# Reading the interface of a minibinder against a PAS/PAC sensor hybrid histidine kinase

Target sequence: MIRALLVDDDVGPLEAIREVFEIHGFQVIVSNNGKSGLNEALQSLPDLVLTDWEMPQLDGVSLCRALRGNPRFGGVPLILISGKSPPPDGHLWDVFFKKPVDIRALEEVIRRLKRRRTD

Starting binder sequence: GIFTALGQRFLAYIERLRAAGSRDLEEQLELISQVRFYIAQFRRHFGGDTSELDRLLPEAERAAADGDSALFYRILLRIARLLFREFRRAEARA

Here is the predicted structure of the unmutated complex.
Amino acid sequence: MIRALLVDDDVGPLEAIREVFEIHGFQVIVSNNGKSGLNEALQSLPDLVLTDWEMPQLDGVSLCRALRGNPRFGGVPLILISGKSPPPDGHLWDVFFKKPVDIRALEEVIRRLKRRRTD
Amino acid sequence: GIFTALGQRFLAYIERLRAAGSRDLEEQLELISQVRFYIAQFRRHFGGDTSELDRLLPEAERAAADGDSALFYRILLRIARLLFREFRRAEARA
């Protein structure tokens, strides 16, 4: 079973996103801030990370930077979501969604990422 | 499709909480937030009129704030059933 880490303090929409991943066969792990999200990524070595940008302490861009700097995550897709326009450091993540996350667009991304893993 | 599957899981979860007599306000407010998210998805993808849902959702909020959990779940289930019936109809046509 492939593993997704979701990092967001916005619980209602996050629960909906979790359900989408579960329907697509992911084991889902949730963290509600960037620091615990980073610790969880290092412990569980997820196959995909989705993170909100606007979080206290360690924000989602900083989380992506930390993961990109770690070779164990070199092939791990990073999805950034935000209520704002994407930040200028676009090379740190693979996919961006403006909130509210478009579930059908997310589903298409999930299908593409699963297909690439089996190639 | 995906919205039909999401609806089945969400309705089942609300029914379990109602049957258990849950009175957890934080959980109830999180459910309201999730419904708001699903309404936004419906508008985005199918463009339908959500006026009835928009009227009912504040009533669910008030019931939660008043501690009337039975009324809260009754209203929330009505909202969810209406919304996901429309999702199912829309997905069947697509």

The target sequence comes from a PAS/PAC sensor hybrid histidine kinase of Burkholderiaceae and may represent a single domain. The 94-residue minibinder meets it with two helices. Binder helix 1 lies against target Val20, Ile23 and Ile103, beside acidic Glu19 and Glu22. Binder helix 2 runs from target Val11, Gly12, Pro13 and Ala16 to the loop spanning Pro100 to Asp102.

All structures and binding outcomes here are computed predictions, not measurements. Substitutions are always in the binder, and each variant is built on and compared with the best design so far.

## 1. Gln34 to Val

Q: Is the Gln34 to Val variant predicted to bind worse than the starting design?

A: Yes, far worse. Gln34, in helix 2, rests against target Gly12, and with valine the binder has no reliably modelled position. Glycine offers no side chain to meet, so a short, branched residue may fail to reach the surface. Valine is also less favorable in a helix.

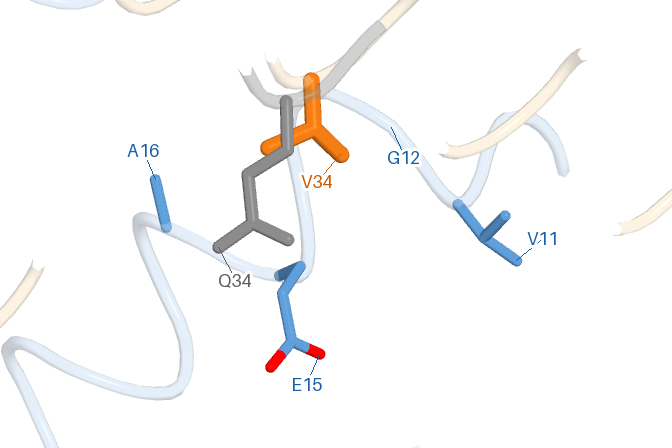
Gln34 to Val near target Val11, Gly12, Glu15 and Ala16, with the old side chain gray, the new one orange and target residues blue. Each close-up shows one of several predicted models, with close polar atoms joined by dashes; the text counts only contacts that most of the models share.

## 2. Phe3 to Pro and Phe37 to Ala

Q: Suppose Phe3 becomes Pro and Phe37 becomes Ala. What happens to predicted binding?

A: It decreases sharply. Phe3, in helix 1, covers target Ile103 and Arg104, while Phe37, in helix 2, spans target Pro13, Ala16, Pro100 and Ile103. The variant yields no dependable complex. Removing both rings probably strips away much of the hydrophobic contact, though their separate contributions are unknown.

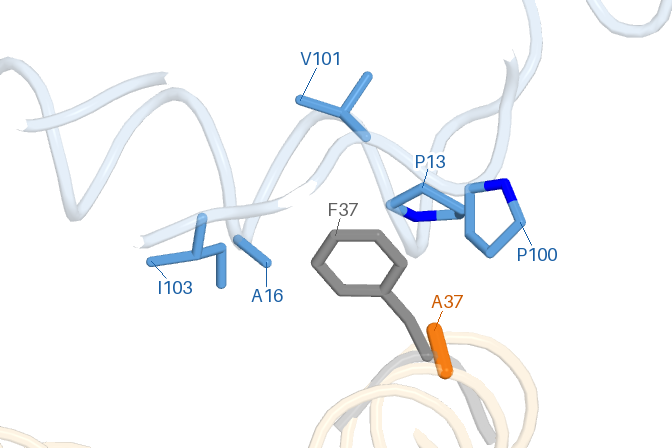
Phe37 to Ala, overlaid on the earlier pose, near target Pro13, Ala16, Pro100, Val101 and Ile103.

## 3. Phe3 to Leu and Gln34 to Asp

Q: How do Phe3 to Leu and Gln34 to Asp affect predicted binding strength?

A: It falls steeply. Leu3 keeps the contacts with target Ile103 and Arg104, but Asp34 only grazes target Gly12 and Pro13. Binder Ile2 and Ala40 gain contacts, while Leu6 loses target Ile23, Tyr38 loses target Ala16, and Arg9 loses its salt bridge to target Glu19. The pair seems to unsettle both helices' fit, and either substitution could be responsible.

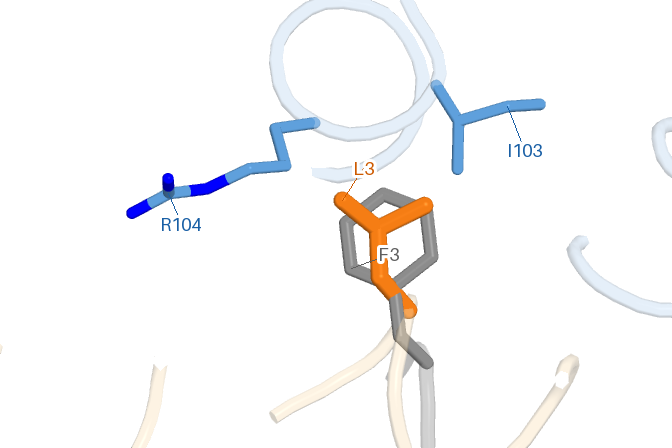
Phe3 to Leu beside target Ile103 and Arg104.

## 4. Glu30 to Tyr and Tyr38 to Ile

Q: Does the variant with Glu30 to Tyr and Tyr38 to Ile lose predicted affinity?

A: Yes, a great deal. In helix 2, Tyr30 keeps the contact with target Val11 and adds Glu15, but Ile38 makes no lasting contact where tyrosine reached target Ala16. Binder Arg9 settles against target Glu19, while Leu6 loses target Ile23 and Ile103. Added contact at the edge apparently cannot offset these central losses.

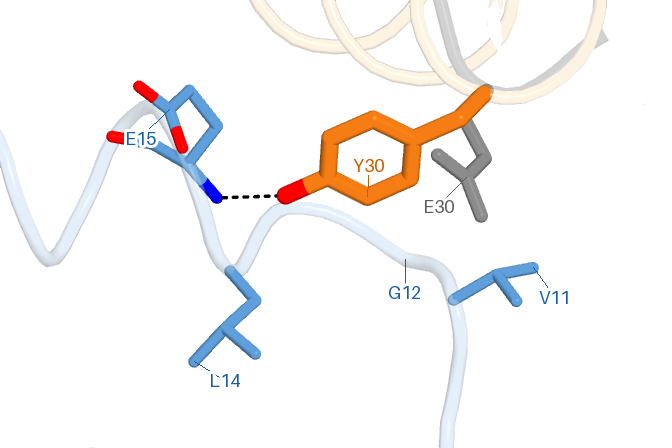
Glu30 to Tyr near target Val11, Gly12, Leu14 and Glu15.

## 5. Leu6 to Lys

Q: What is the predicted effect of Leu6 to Lys on binding?

A: Negative, and strongly so. Leu6, in helix 1, nestles among target Glu19, Val20, Ile23 and Ile103. With lysine, no convincing bound arrangement emerges. Although Glu19 offers an opposite charge, the pocket is mostly hydrophobic, and burying a charged group there is probably costly.

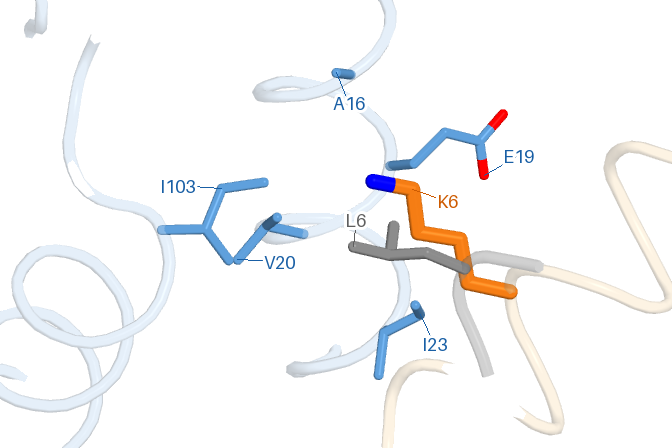
Leu6 to Lys, overlaid on the earlier pose, near target Ala16, Glu19, Val20, Ile23 and Ile103.

## 6. Gln41 to Asn

Q: Is the Gln41 to Asn variant predicted to bind worse than the best design so far?

A: No, it is predicted to bind better. Like glutamine, Asn41 in helix 2 hydrogen-bonds to the backbone of target Val101 and Ile103 and leans on Ile103. Its binder neighbors gain contacts: Phe37 with target Val101, Tyr38 with target Ile103, and Ala40 with target Pro100. The same amide on a shorter side chain plausibly draws the helix closer. Asn41 is carried forward.

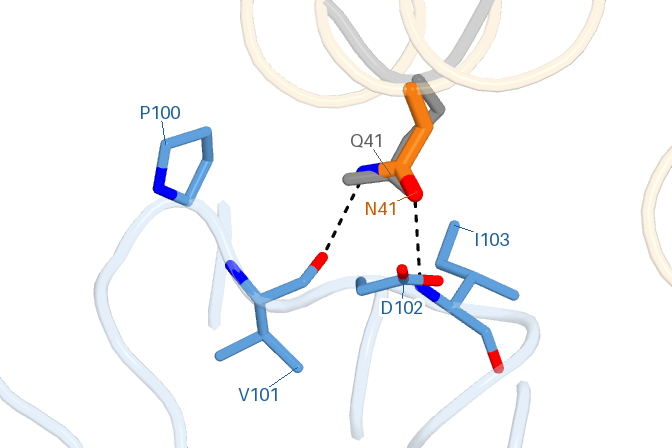
Gln41 to Asn beside target Pro100, Val101, Asp102 and Ile103.

## 7. Gln34 to Tyr

Q: If Gln34 becomes Tyr, what happens to predicted binding?

A: It decreases. Tyr34 retains the contact with target Gly12 and also reaches target Glu15 and Ala16, so the contacts alone do not explain the decline. Taken with the valine and aspartate variants, this suggests that glutamine's slim, flexible, neutral side chain suits this spot.

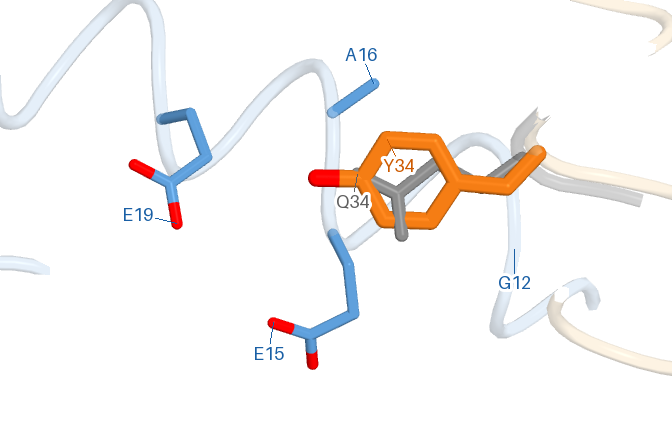
Gln34 to Tyr near target Gly12, Glu15, Ala16 and Glu19.

## 8. Ile2 to Trp and Arg9 to Ile

Q: What impact do Ile2 to Trp and Arg9 to Ile have on predicted binding strength?

A: It drops greatly. In helix 1, Ile2 fits against target Val20, Ile23, Ile103 and Glu107, while Arg9 forms salt bridges with target Glu19 and Glu22 and lies along Ile23. The variant cannot be placed with confidence. Tryptophan may crowd the hydrophobic patch, and isoleucine cannot pair with the glutamates; either could matter.

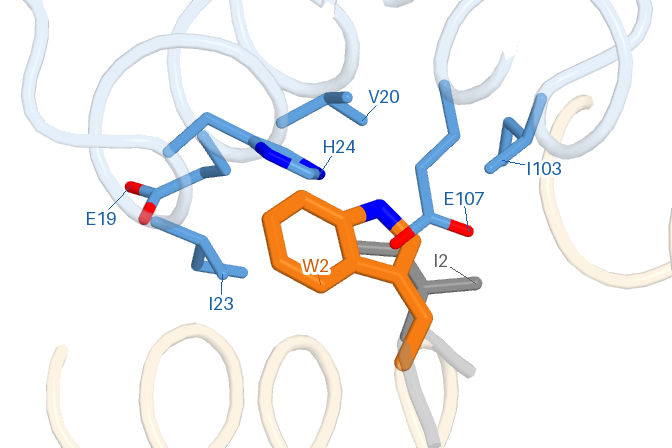
Ile2 to Trp, overlaid on the earlier pose, near target Glu19, Val20, Ile23, His24, Ile103 and Glu107.

## 9. Leu6 to Met and Arg9 to Met

Q: Does the variant with Leu6 to Met and Arg9 to Met lose predicted affinity?

A: Yes, the predicted loss is large, and the binding position becomes uncertain. Methionine keeps position 6 hydrophobic but lacks the branched shape that leucine sets against target Val20, Ile23 and Ile103. At position 9, it removes the charge facing target Glu19 and Glu22. Hydrophobicity alone seems insufficient for this pair of positions.

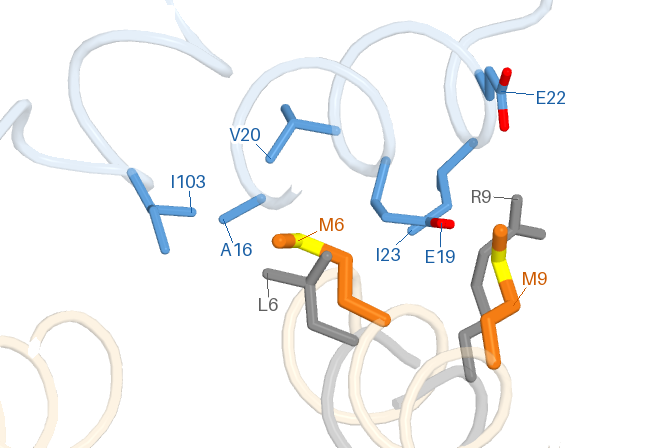
Leu6 to Met and Arg9 to Met, overlaid on the earlier pose, near target Ala16, Glu19, Val20, Glu22, Ile23 and Ile103.

## 10. Ile2 to Tyr and Arg44 to His

Q: What is the predicted effect of Ile2 to Tyr with Arg44 to His?

A: Negative, by a wide margin. No trustworthy complex is modelled. Tyrosine puts a bulky ring where isoleucine fitted against target Val20, Ile23 and Ile103. Arg44, in helix 2, forms a salt bridge with target Asp102, which the shorter, mostly uncharged histidine is unlikely to replace. The two effects cannot be separated.

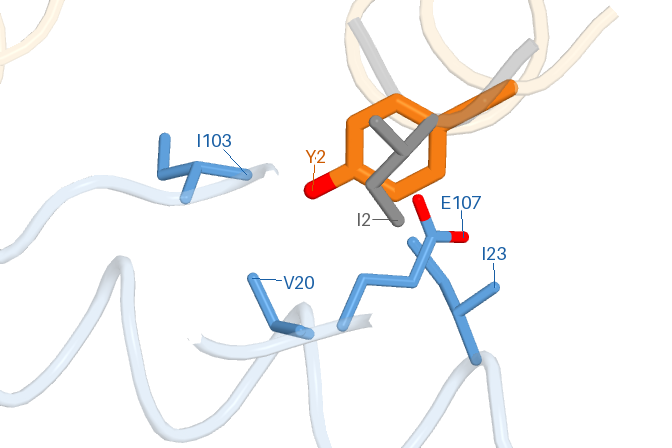
Ile2 to Tyr, overlaid on the earlier pose, near target Val20, Ile23, Ile103 and Glu107.

## 11. Tyr38 to Val and His45 to Trp

Q: Is the variant with Tyr38 to Val and His45 to Trp predicted to bind worse than the best design so far?

A: Yes, much worse. In helix 2, Tyr38 touches target Ala16 and Ile103, while His45 hydrogen-bonds to target Asp102 and rests on Arg104. The variant finds no well-defined position. Valine may be too short to bridge the gap, and tryptophan may be too large to preserve the hydrogen bond.

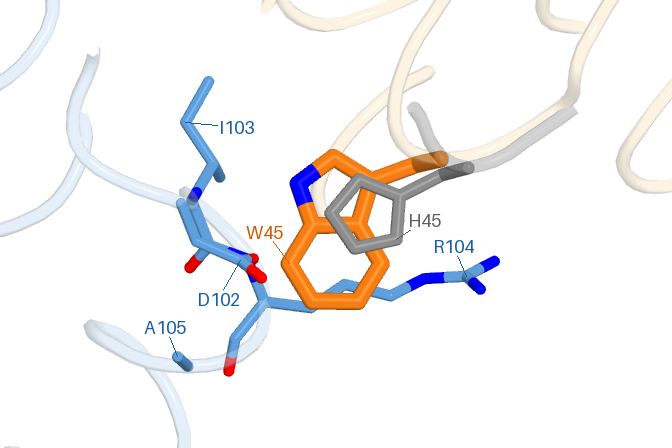
His45 to Trp, overlaid on the earlier pose, near target Asp102, Ile103, Arg104 and Ala105.

## 12. Ile2 to Met and Phe3 to Thr

Q: Suppose Ile2 becomes Met and Phe3 becomes Thr. What happens to predicted binding?

A: It decreases greatly. The original pair covers target Ile103 and its surroundings, but neither new residue holds a stable contact, and the binder shifts. Binder Leu6 and Tyr38 lose target Ile103, and binder Phe46 loses target Arg104. Together, Ile2 and Phe3 appear to anchor the start of helix 1.

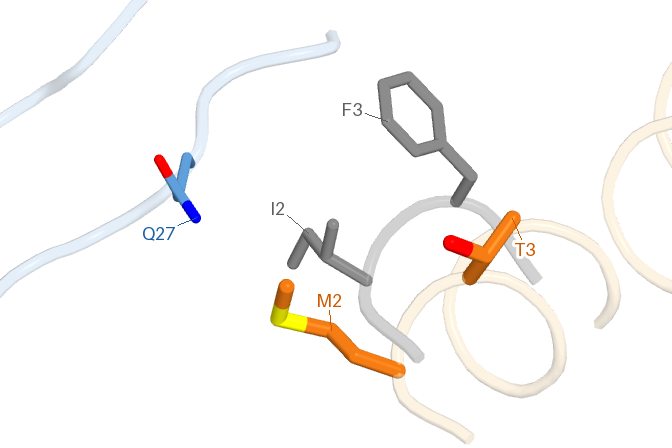
Ile2 to Met and Phe3 to Thr near target Gln27, with the earlier binder overlaid on the new pose.

## 13. Glu30 to Asp and Ala94 to Glu

Q: How do Glu30 to Asp and Ala94 to Glu affect predicted binding strength?

A: It increases. Asp30 keeps the contact with target Val11. At the binder's C-terminus, Ala94 has no persistent target contact, whereas Glu94 forms a salt bridge with target Arg104. That charge pair is a plausible reason, but neither substitution is tested alone. Both are carried forward, joining Asn41.

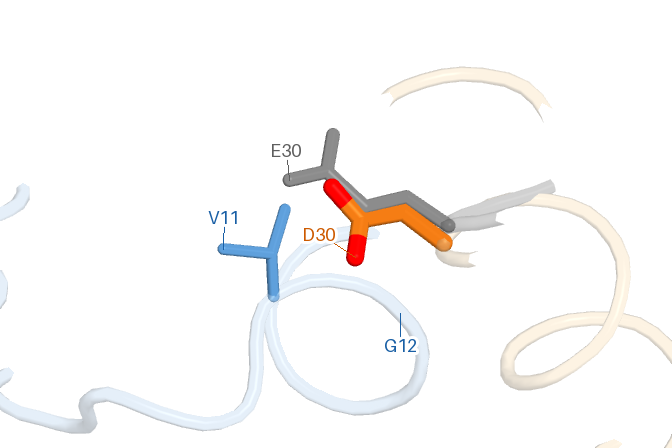
Glu30 to Asp beside target Val11 and Gly12.

## 14. Ile2 to Tyr and Asp30 to Leu

Q: Does the variant with Ile2 to Tyr and Asp30 to Leu lose predicted affinity?

A: Yes, substantially, and no credible bound arrangement remains. Leucine might seem a natural partner for target Val11, but it replaces a charge at the interface edge, where solvent may favor one. Tyr2 again risks crowding target Val20, Ile23 and Ile103. Every variant with a large ring at position 2 fares badly, though always alongside another substitution.

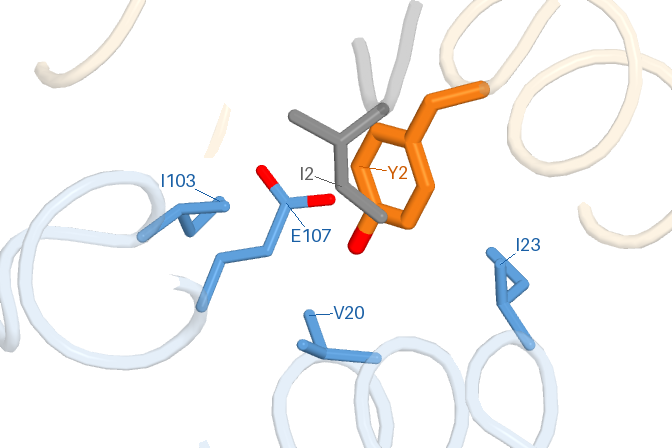
Ile2 to Tyr, overlaid on the earlier pose, beside target Val20, Ile23, Ile103 and Glu107.

## 15. Ala5 to Lys

Q: What is the predicted effect of Ala5 to Lys on binding?

A: Neutral. Ala5, in helix 1, only brushes target Ile23, while lysine makes fuller contact with it. Unlike position 6, this spot probably lets the charged tip stay in solvent. The extra contact brings no clear predicted gain, so Ala5 stays.

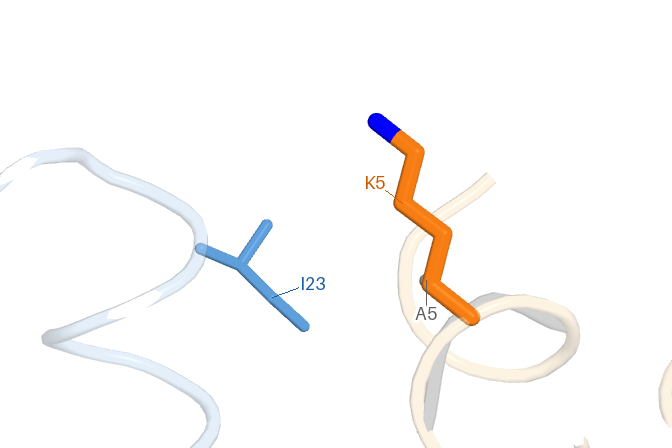
Ala5 to Lys beside target Ile23.

## 16. Arg9 to Glu and Ala40 to Ile

Q: Is the variant with Arg9 to Glu and Ala40 to Ile predicted to bind worse than the best design so far?

A: Yes, far worse, with no reliable placement on the target. Glu9 puts a negative charge where arginine paired with target Glu19 and Glu22, probably causing repulsion. Ala40, in helix 2, already touches target Pro100, so isoleucine may not fit. Either substitution could account for the decline.

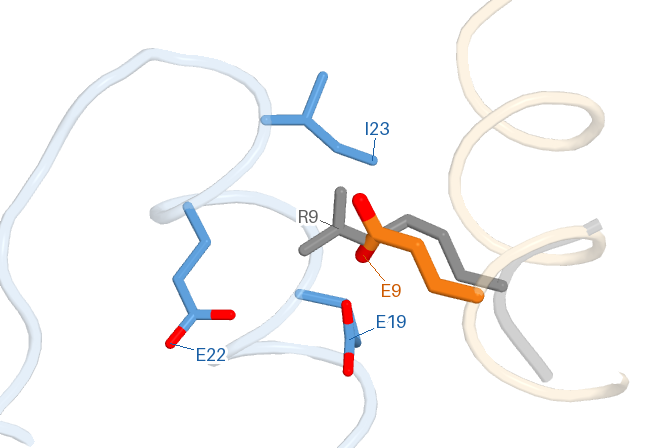
Arg9 to Glu, overlaid on the earlier pose, near target Glu19, Glu22 and Ile23.

## The resulting design

The best design overall is variant 13, carrying Glu30 to Asp, Gln41 to Asn and Ala94 to Glu. It is predicted to bind better than the starting design, with a confidently modelled interface.

Final binder sequence: GIFTALGQRFLAYIERLRAAGSRDLEEQLDLISQVRFYIANFRRHFGGDTSELDRLLPEAERAAADGDSALFYRILLRIARLLFREFRRAEARE

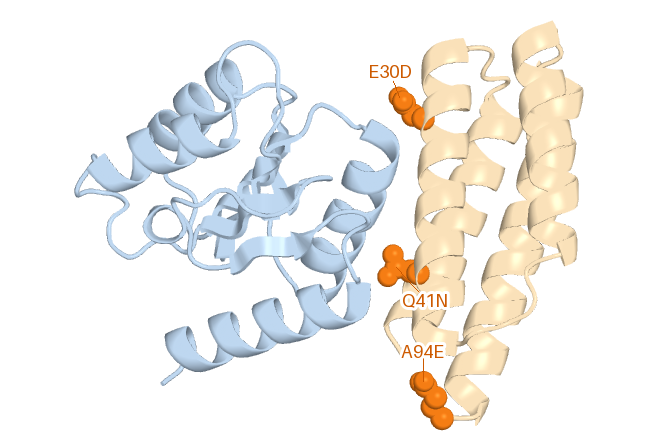
The whole final complex, with the target pale blue, the binder pale orange and side chains that differ from the start as orange spheres.

## What the predictions favor against this target

The predictions favor a closely fitted hydrophobic center around target Ile103. Binder Ile2 and Leu6 supply branched aliphatic side chains, while Phe3, Phe37 and Tyr38 supply rings. Along helix 2, they favor a short amide at position 41 for the target backbone at Val101 and Ile103, and glutamine at position 34 over target Gly12. Small Ala40 sits against target Pro100.

Around that center, the favored design matches the target's charges. Binder Arg9 pairs with target Glu19 and Glu22, binder Arg44 and His45 engage target Asp102, and binder Glu94 meets target Arg104. Position 30 stays acidic, and position 5 accepts alanine or lysine.

The single substitutions argue against lysine at position 6 and valine or tyrosine at position 34. The paired ones suggest, less certainly, avoiding large rings at positions 2 and 45, smaller residues at 3, 37 and 38, bulk at 40, and loss of positive charge at 9 or 44. Extra contact alone does not ensure better predicted binding: both improved variants preserve the central contacts while adding to them.